# Side-chain edits to a minibinder against a DUF4241 protein

The starting design is a 63-residue minibinder that lays three strands against a DUF4241 domain-containing protein from Bacillota. Every statement about binding here, whether a structure or an outcome, is computed rather than measured.

Target sequence: MRKTKIGVMDFHGSVDITDPCYDKDVWCRMNNVKISEGEYACYVWRHTDKGKYEDGTPYSYLLVGAIGIYRNGDIPRQKDMEEIGSIGVDAGLAGFFHNKPDYSDEEWGRFCDRVRNGDAWLIEDGFYSSSGYGDGCYGVYAYKQDGAITALELRFL

Starting design: MELRYLSVEEQARVIREYLEREKGIVVEEIQVTKVGKRVMFLVFGRYRETGRPMRKVVVVRRA

Predicted starting complex, target first:
């Protein structure tokens, strides 16, 4: 996969990791995951699916294969990250939220409008993306330094 | 029924009809993306009974 830095965001000791369609009491999300305080680089890892149709017409598509947040931009090796849990996806979206609230119908509608185009978003509420091929169950991976999480990855592929 | 043998247009119609008939969803938009032998249907709509907005990705493999 190829990485693209979308930007930076300060995280203040915890994140929700979830599909934004889920209210807080749903078992398919991870709430209040403790992370080290600081500035995180936010990356999208894209996979290019290439080939040809049977008629010889070429195709090339980019999919979001993972998203990650990395304190001070320090990206650990993937083998050094450990799975800490998994989340469900029902709206084809997932990410790292400061605090993902229970949305009213209007709020959820506005969220859906905000993400109608594109595949990744760094906005004041968090950093989130499309979830690869869409709905599913996906692993969350963490890197720890001195007992504290300093990187998180949400892997769709 | 084998969706993988239908055209993309027929697949979208079957998906819309299924969601509307079986899941109580009023479908407002379907965005289609072909990804190799997969077709991804990004569906936007509302639940008929509550009016709550919904978003879902349906993936169909093609023959």
């Amino acid at each position: 996969m190829r990485k693209t830095k979308i930007g930076v965001m300060d995280f203040h000791g915890s994140v929700d990791i979830t599909d934004p369609c889920y209210d807080k009491d749903v078992w398919c999300r991870m709430n209040n995951v403790k992370i080290s305080e600081g500035e995180y680089a936010c990356y999208v890892w894209r996979h290019t699916d290439k080939g040809k149709y049977e008629d010889g017409t070429p195709y090339s598509y980019l999919l979001v294969g993972a998203i990650g947040i990395y304190r001070n931009g320090d990206i650990p090796r993937q083998k050094d990250m450990e799975e800490i849990g998994s989340i469900g996806v029902d709206a084809g979206l997932a990410g790292f939220f400061h605090n993902k609230p229970d949305y009213s119908d209007e709020e959820w509608g506005r969220f859906c409008d905000r993400v109608r185009n594109g595949d990744a978003w760094l906005i004041e509420d968090g950093f989130y993306s499309s979830s690869g091929y869409g709905d599913g169950c996906y692993g969350v991976y963490a890197y720890k330094q001195d007992g504290a999480i300093t990187a998180l990855e949400l892997r769709f592929l | 029924m084998e969706l993988r043998y239908l055209s993309v247009e027929e697949q979208a119609r079957v998906i819309r009809e299924y969601l509307e008939r079986e899941k109580g969803i009023v479908v407002e938009e379907i965005q289609v993306t072909k990804v190799g032998k997969r077709v991804m249907f990004l569906v936007f709509g509302r639940y008929r009974e509550t009016g709550r907005p919904m978003r879902k990705v349906v993936v169909v493999r093609r023959a």

The binder's first strand runs past the target's Tyr61, and its second meets the target's Tyr133, with both also reaching Arg116. The third strand extends from a target helix bearing Asp105, Trp108 and Cys112 to the region around Ala91, Gly134 and Asp135. Each round is made from, and compared with, the baseline, meaning the best design so far.

## The contacts at target Arg116 and Tyr133

Round 1 combines p.Glu29Asp and p.Arg38Asp. Binder Glu29, in the first strand, forms a salt bridge with target Arg116, while Arg38, in the second, rests on target Tyr133 and hydrogen-bonds to it. The pair ranks worse, and no reliable pose emerges. Aspartate may be too short to reach Arg116, or unwelcome beside the tyrosine ring, but the two effects cannot be separated.

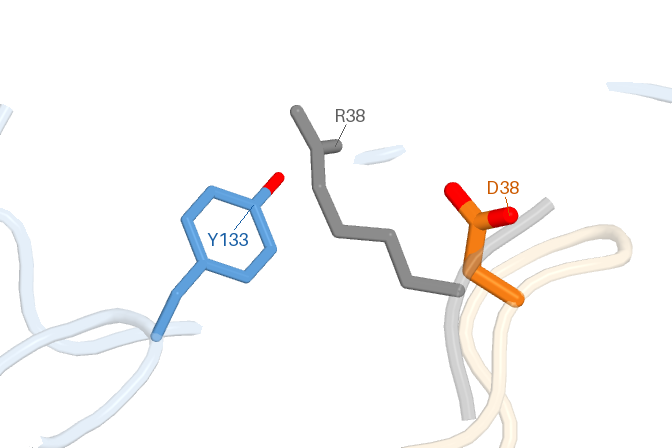
The edit p.Arg38Asp near target Tyr133, overlaid on the earlier pose, with the old side chain gray, the new one orange and target residues blue, as in all close-ups. These views use one predicted model apiece and draw its polar contacts as dashes; only those that persist from model to model count as bonds in the text.

## Along the third strand

In round 2, p.Arg55Val replaces an arginine that lies against the target's Ala91, Leu93 and Cys112 and hydrogen-bonds to the Ala91 backbone. The edit is predicted to be damaging, leaving the binder's placement uncertain. Valine probably lacks both the length to cover this surface and a donor for the backbone carbonyl.

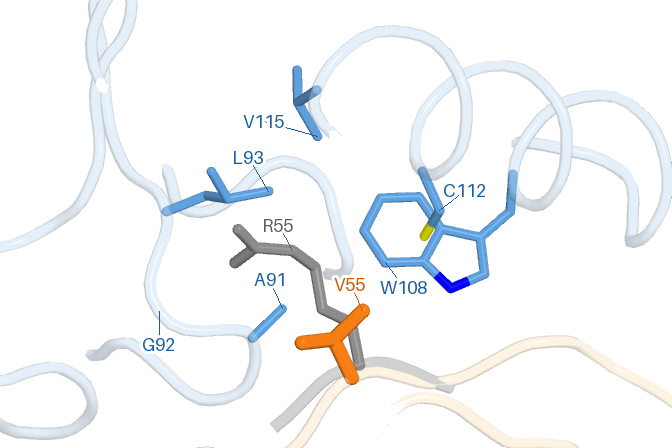
The edit p.Arg55Val, overlaid on the earlier pose, among target Ala91, Leu93, Trp108 and Cys112.

Round 3 tests p.Lys56His next door, where the binder's lysine pairs with target Asp135. The change is predicted to be tolerated, and the baseline stays. Histidine gives up the salt bridge but hydrogen-bonds to the backbone of target Asp90, so one polar contact may compensate for the other.

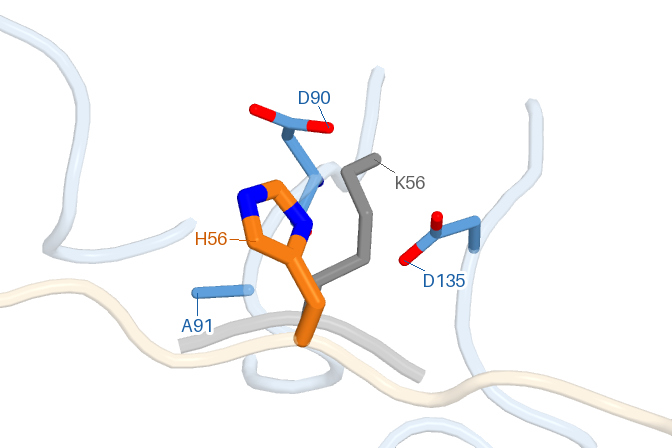
The edit p.Lys56His with target Asp90, Ala91 and Asp135.

Binder Arg52 lies on the target's Asp105 and Trp108, forming a salt bridge with the former and a hydrogen bond to the Tyr103 backbone. Round 4 introduces p.Arg52Tyr, which underperforms in silico. No dependable pose is found, plausibly because a neutral, rigid ring cannot reproduce the charge pairing with Asp105.

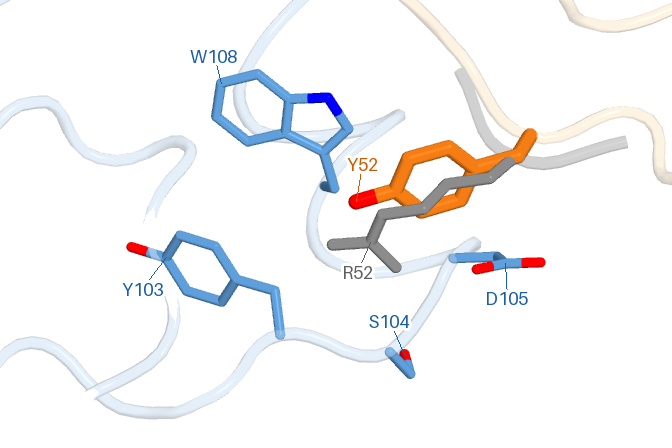
The edit p.Arg52Tyr with target Tyr103, Ser104, Asp105 and Trp108.

Round 5 applies p.Val59Phe to a binder residue that only grazes target Tyr133. Predicted affinity falls, and the complex is no longer modelled with confidence. A light contact need not mean spare room, and the ring may crowd the target's loop.

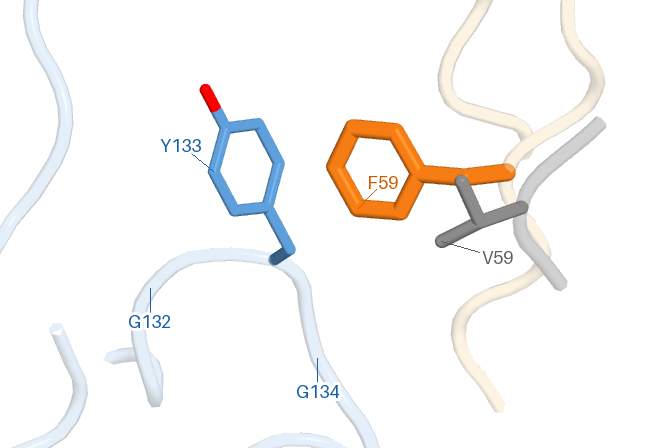
The edit p.Val59Phe beside target Gly132, Tyr133 and Gly134.

## The tyrosine-rich surface and its flanks

Round 6 makes p.Lys34Pro in the first strand, where the lysine's backbone hydrogen-bonds to target Tyr61. The variant ranks better and becomes the baseline. Proline rests against Tyr61 in place of that bond, and binder Gly36 gains a backbone hydrogen bond to target Tyr53. The proline ring suits an aromatic partner and may also stiffen the strand as it approaches the loop.

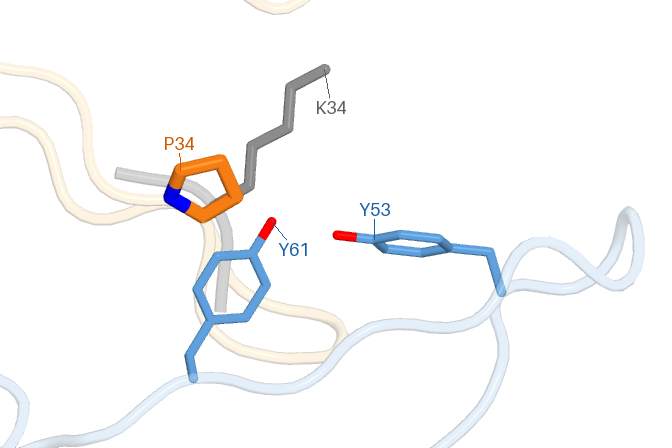
The edit p.Lys34Pro with target Tyr53 and Tyr61.

In round 7, p.Phe44Glu alters a second-strand residue whose ring lies against target Arg116. Predicted affinity falls steeply, and no credible pose remains. Although glutamate could in principle pair with arginine, this position seems to need a broad nonpolar face, which may support the binder's own sheet as well.

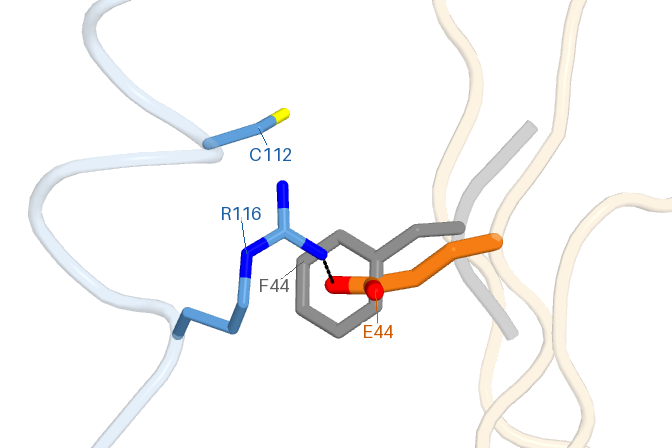
The edit p.Phe44Glu with target Cys112 and Arg116.

Round 8 brings p.Lys37Arg to a binder loop residue that just brushes the target's Lys52 and Tyr59. The ranking is essentially unchanged, and the edit is not kept. Arginine forms a salt bridge with target Glu54, while the bond from binder Gly36 to target Tyr53 disappears. The gain and loss may cancel, or an exposed ion pair may simply be worth little.

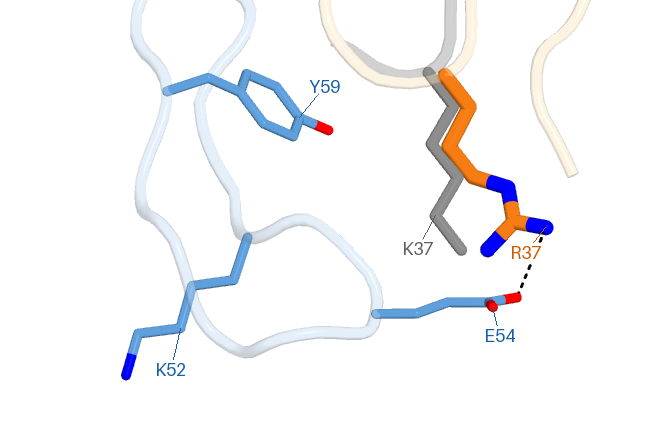
The edit p.Lys37Arg with target Lys52, Glu54 and Tyr59.

Round 9 returns to binder Arg38, still resting on target Tyr133, with p.Arg38Leu. This is predicted to be tolerated, without displacing the baseline. Leucine covers the same tyrosine, suggesting that nonpolar contact matters more here than positive charge.

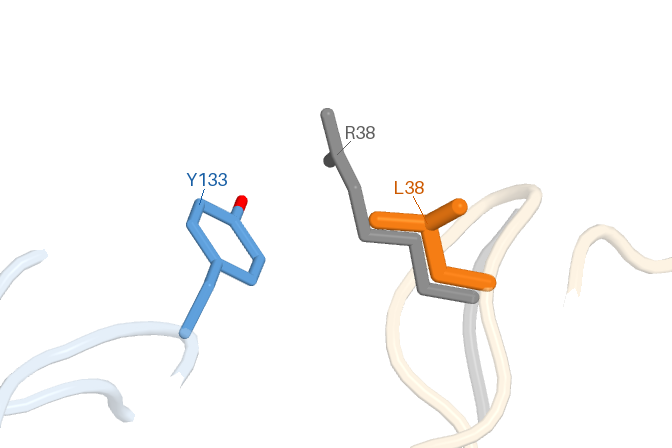
The edit p.Arg38Leu beside target Tyr133.

With p.Val59Trp, round 10 revisits the binder valine that skims target Tyr133. The variant underperforms in silico. Tryptophan contacts the target's Leu63 and Tyr133 and hydrogen-bonds to the Tyr133 backbone, but binder Val35 and Met40 both lose touch with that tyrosine. As with phenylalanine, bulk is the likely problem, since the new contacts come at the neighbors' expense.

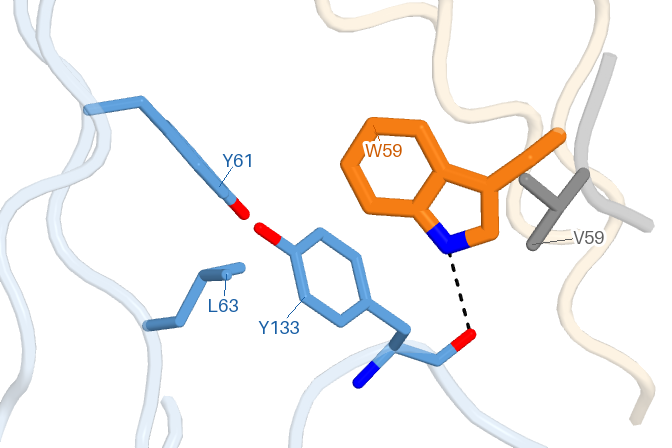
The edit p.Val59Trp with target Tyr61, Leu63 and Tyr133.

## The sheet and the target's Tyr133–Asp135 segment

Round 11 tests p.Val58Leu, at a third-strand position with no persistent target contact. The edit is predicted to be advantageous and joins Pro34 in the baseline. Leucine makes no persistent contact either, while binder Val35 loses target Tyr133 and binder Gly36 loses its bond to target Tyr53. The contacts do not explain the gain, which might arise from packing within the binder.

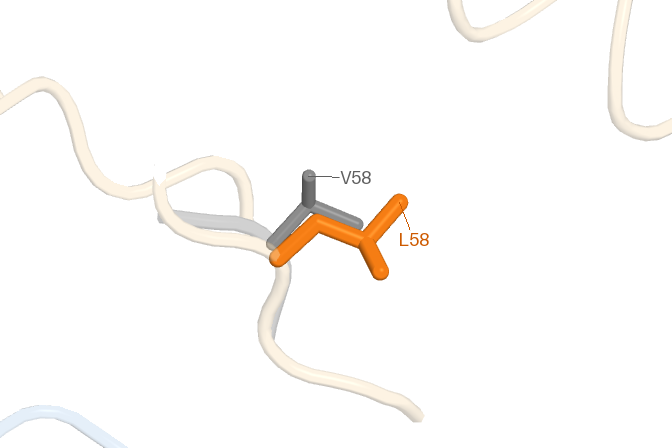
The edit p.Val58Leu, with no target residue close enough to draw.

Round 12 pairs p.Val35Leu with p.Val57His. Binder Val35 sits against the target's Asp49 and Tyr61, and Val57 against Gly134. Together the edits rank about level with the baseline, and neither is retained. Leu35 touches the target's Tyr59, Tyr61 and Tyr133 and bonds through its backbone to Tyr59. His57 contacts target Gly92 and Gly134 and makes main-chain hydrogen bonds with Asp135. Binder Arg38 and Arg52 recover earlier contacts, while binder Gln31 loses a bond to the target's Arg116 backbone. A richer interface thus need not rank better.

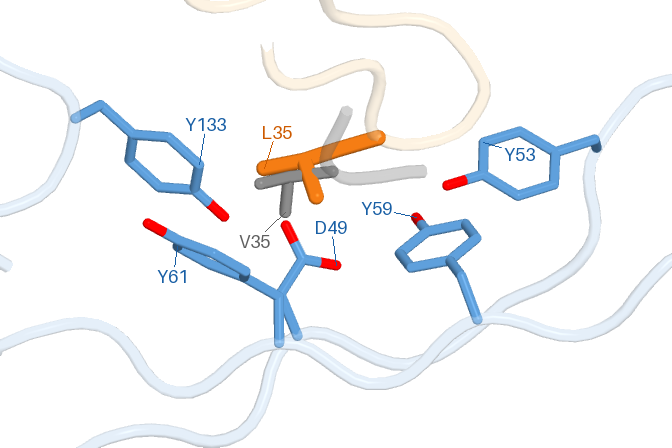
The edit p.Val35Leu with target Asp49, Tyr53, Tyr59, Tyr61 and Tyr133.

In round 13, p.Met40Asp replaces a second-strand methionine nestled against the target's Leu63 and Tyr133. It is predicted to be severely damaging, and the binder finds no convincing pose. A short, charged side chain would probably forfeit this hydrophobic contact and be costly to bury.

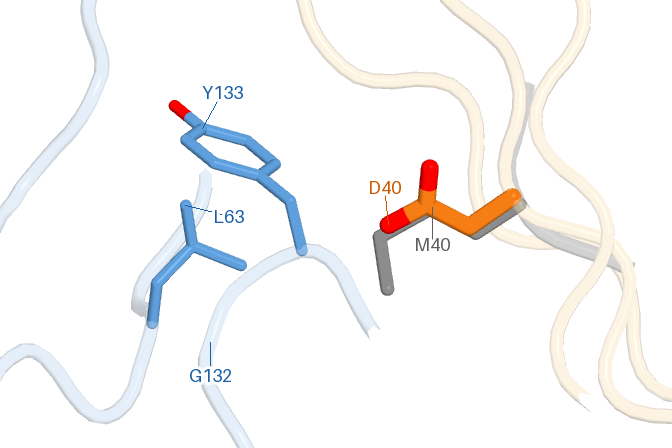
The edit p.Met40Asp with target Leu63, Gly132 and Tyr133.

Round 14 makes p.Lys56Arg, where the binder's lysine now both pairs with target Asp135 and hydrogen-bonds to the Asp90 backbone. The variant ranks worse. Arginine keeps the salt bridge but loses the backbone bond. Since histidine made that bond and was tolerated, fit near Asp90 may count for more than charge alone.

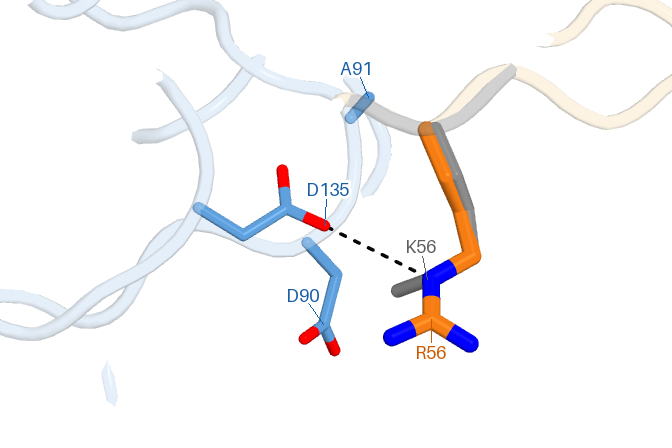
The edit p.Lys56Arg with target Asp90, Ala91 and Asp135.

## The interface margins and third-strand neighbors

Round 15 applies p.Arg52Gln to the binder arginine, whose only steady contact in this baseline is packing against target Asp105. Predicted affinity falls sharply. Glutamine touches the same residue, so the contacts alone do not account for the drop. Both glutamine and tyrosine remove the positive charge, which points to attraction to Asp105 as a likely factor.

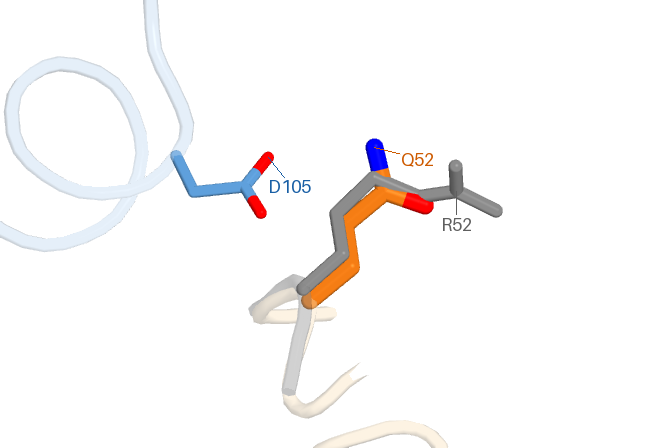
The edit p.Arg52Gln beside target Asp105.

In round 16, p.Arg62Asp reverses the charge of a binder loop residue that has no lasting target contact. The edit is predicted to be damaging. Aspartate makes no lasting contact either, leaving the cause unclear, although longer-range repulsion from the target's acidic residues is possible.

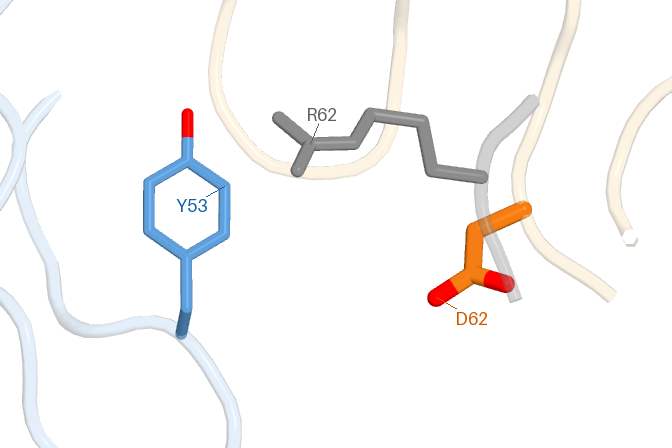
The edit p.Arg62Asp with target Tyr53.

Round 17 combines p.Met54Phe and p.Val57Arg in the third strand. Binder Met54 lightly touches target Trp108, and Val57 lies on target Gly134. The pair outperforms the baseline in silico, and both edits are kept. Phe54 has no steady target contact, whereas Arg57 lies along the target's Tyr133 and Gly134 and makes main-chain hydrogen bonds with Asp135. Binder Gly36 regains target Tyr53, and binder Arg52 regains Trp108 and the Tyr103 backbone, although the bond from binder Gln31 to target Arg116 is lost. A better-seated strand is a plausible reason, but His57 made similar main-chain bonds in a variant that gained nothing, and neither edit can be credited alone.

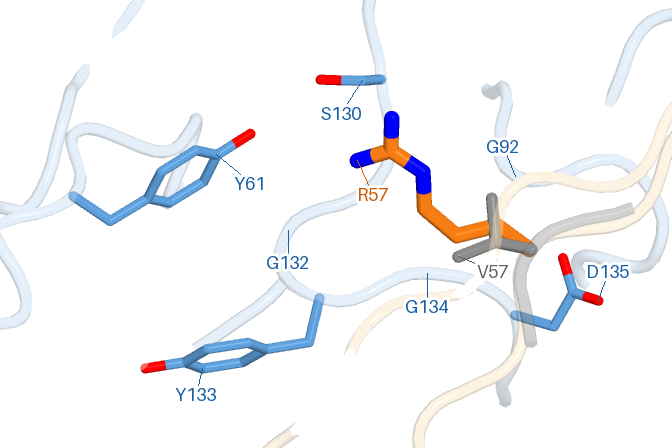
The edit p.Val57Arg with target Tyr61, Gly92, Tyr133, Gly134 and Asp135.

## The assembled interface

The best design overall carries p.Lys34Pro, p.Met54Phe, p.Val57Arg and p.Val58Leu. It ranks far better than the starting design, and its interface is predicted with confidence.

Final design: MELRYLSVEEQARVIREYLEREKGIVVEEIQVTPVGKRVMFLVFGRYRETGRPFRKRLVVRRA

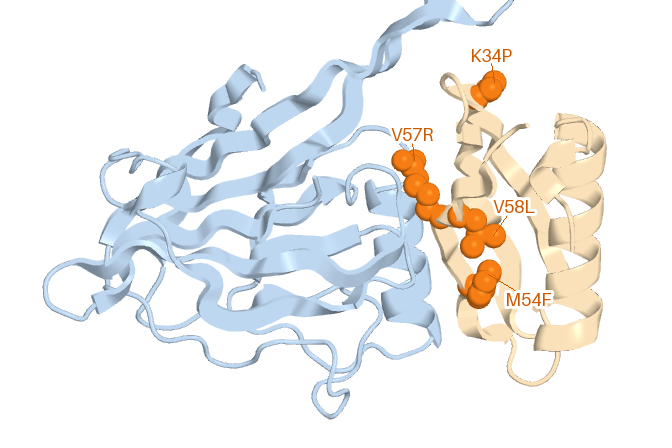
The whole final complex, with the target pale blue, the binder pale orange and side chains that differ from the start as orange spheres.

The predictions favor a binder that combines nonpolar packing with well-placed positive charges. Binder Met40 covers the target's Tyr61 and Tyr133, supported by Thr33 and Val35 on Tyr61 and by arginine or leucine at position 38 on Tyr133. Binder Phe44 presents an aromatic face to target Arg116, with Glu29 supplying the opposite charge. On the third strand, the models favor arginine at 52 for target Asp105, Pro53 against Trp108, a long hydrogen-bond donor at 55 for the Ala91 backbone, and lysine or histidine at 56 near Asp90 and Asp135. They also favor proline at 34, leucine at 58, and Phe54 together with Arg57, though the residues at 54 and 58 make no steady target contact.

The predictions disfavor acidic side chains at binder positions 40, 44 and 62, neutral replacements at 52, a short side chain at 55, arginine at 56 and large aromatic rings at 59, where the small valine fares better beside target Tyr133.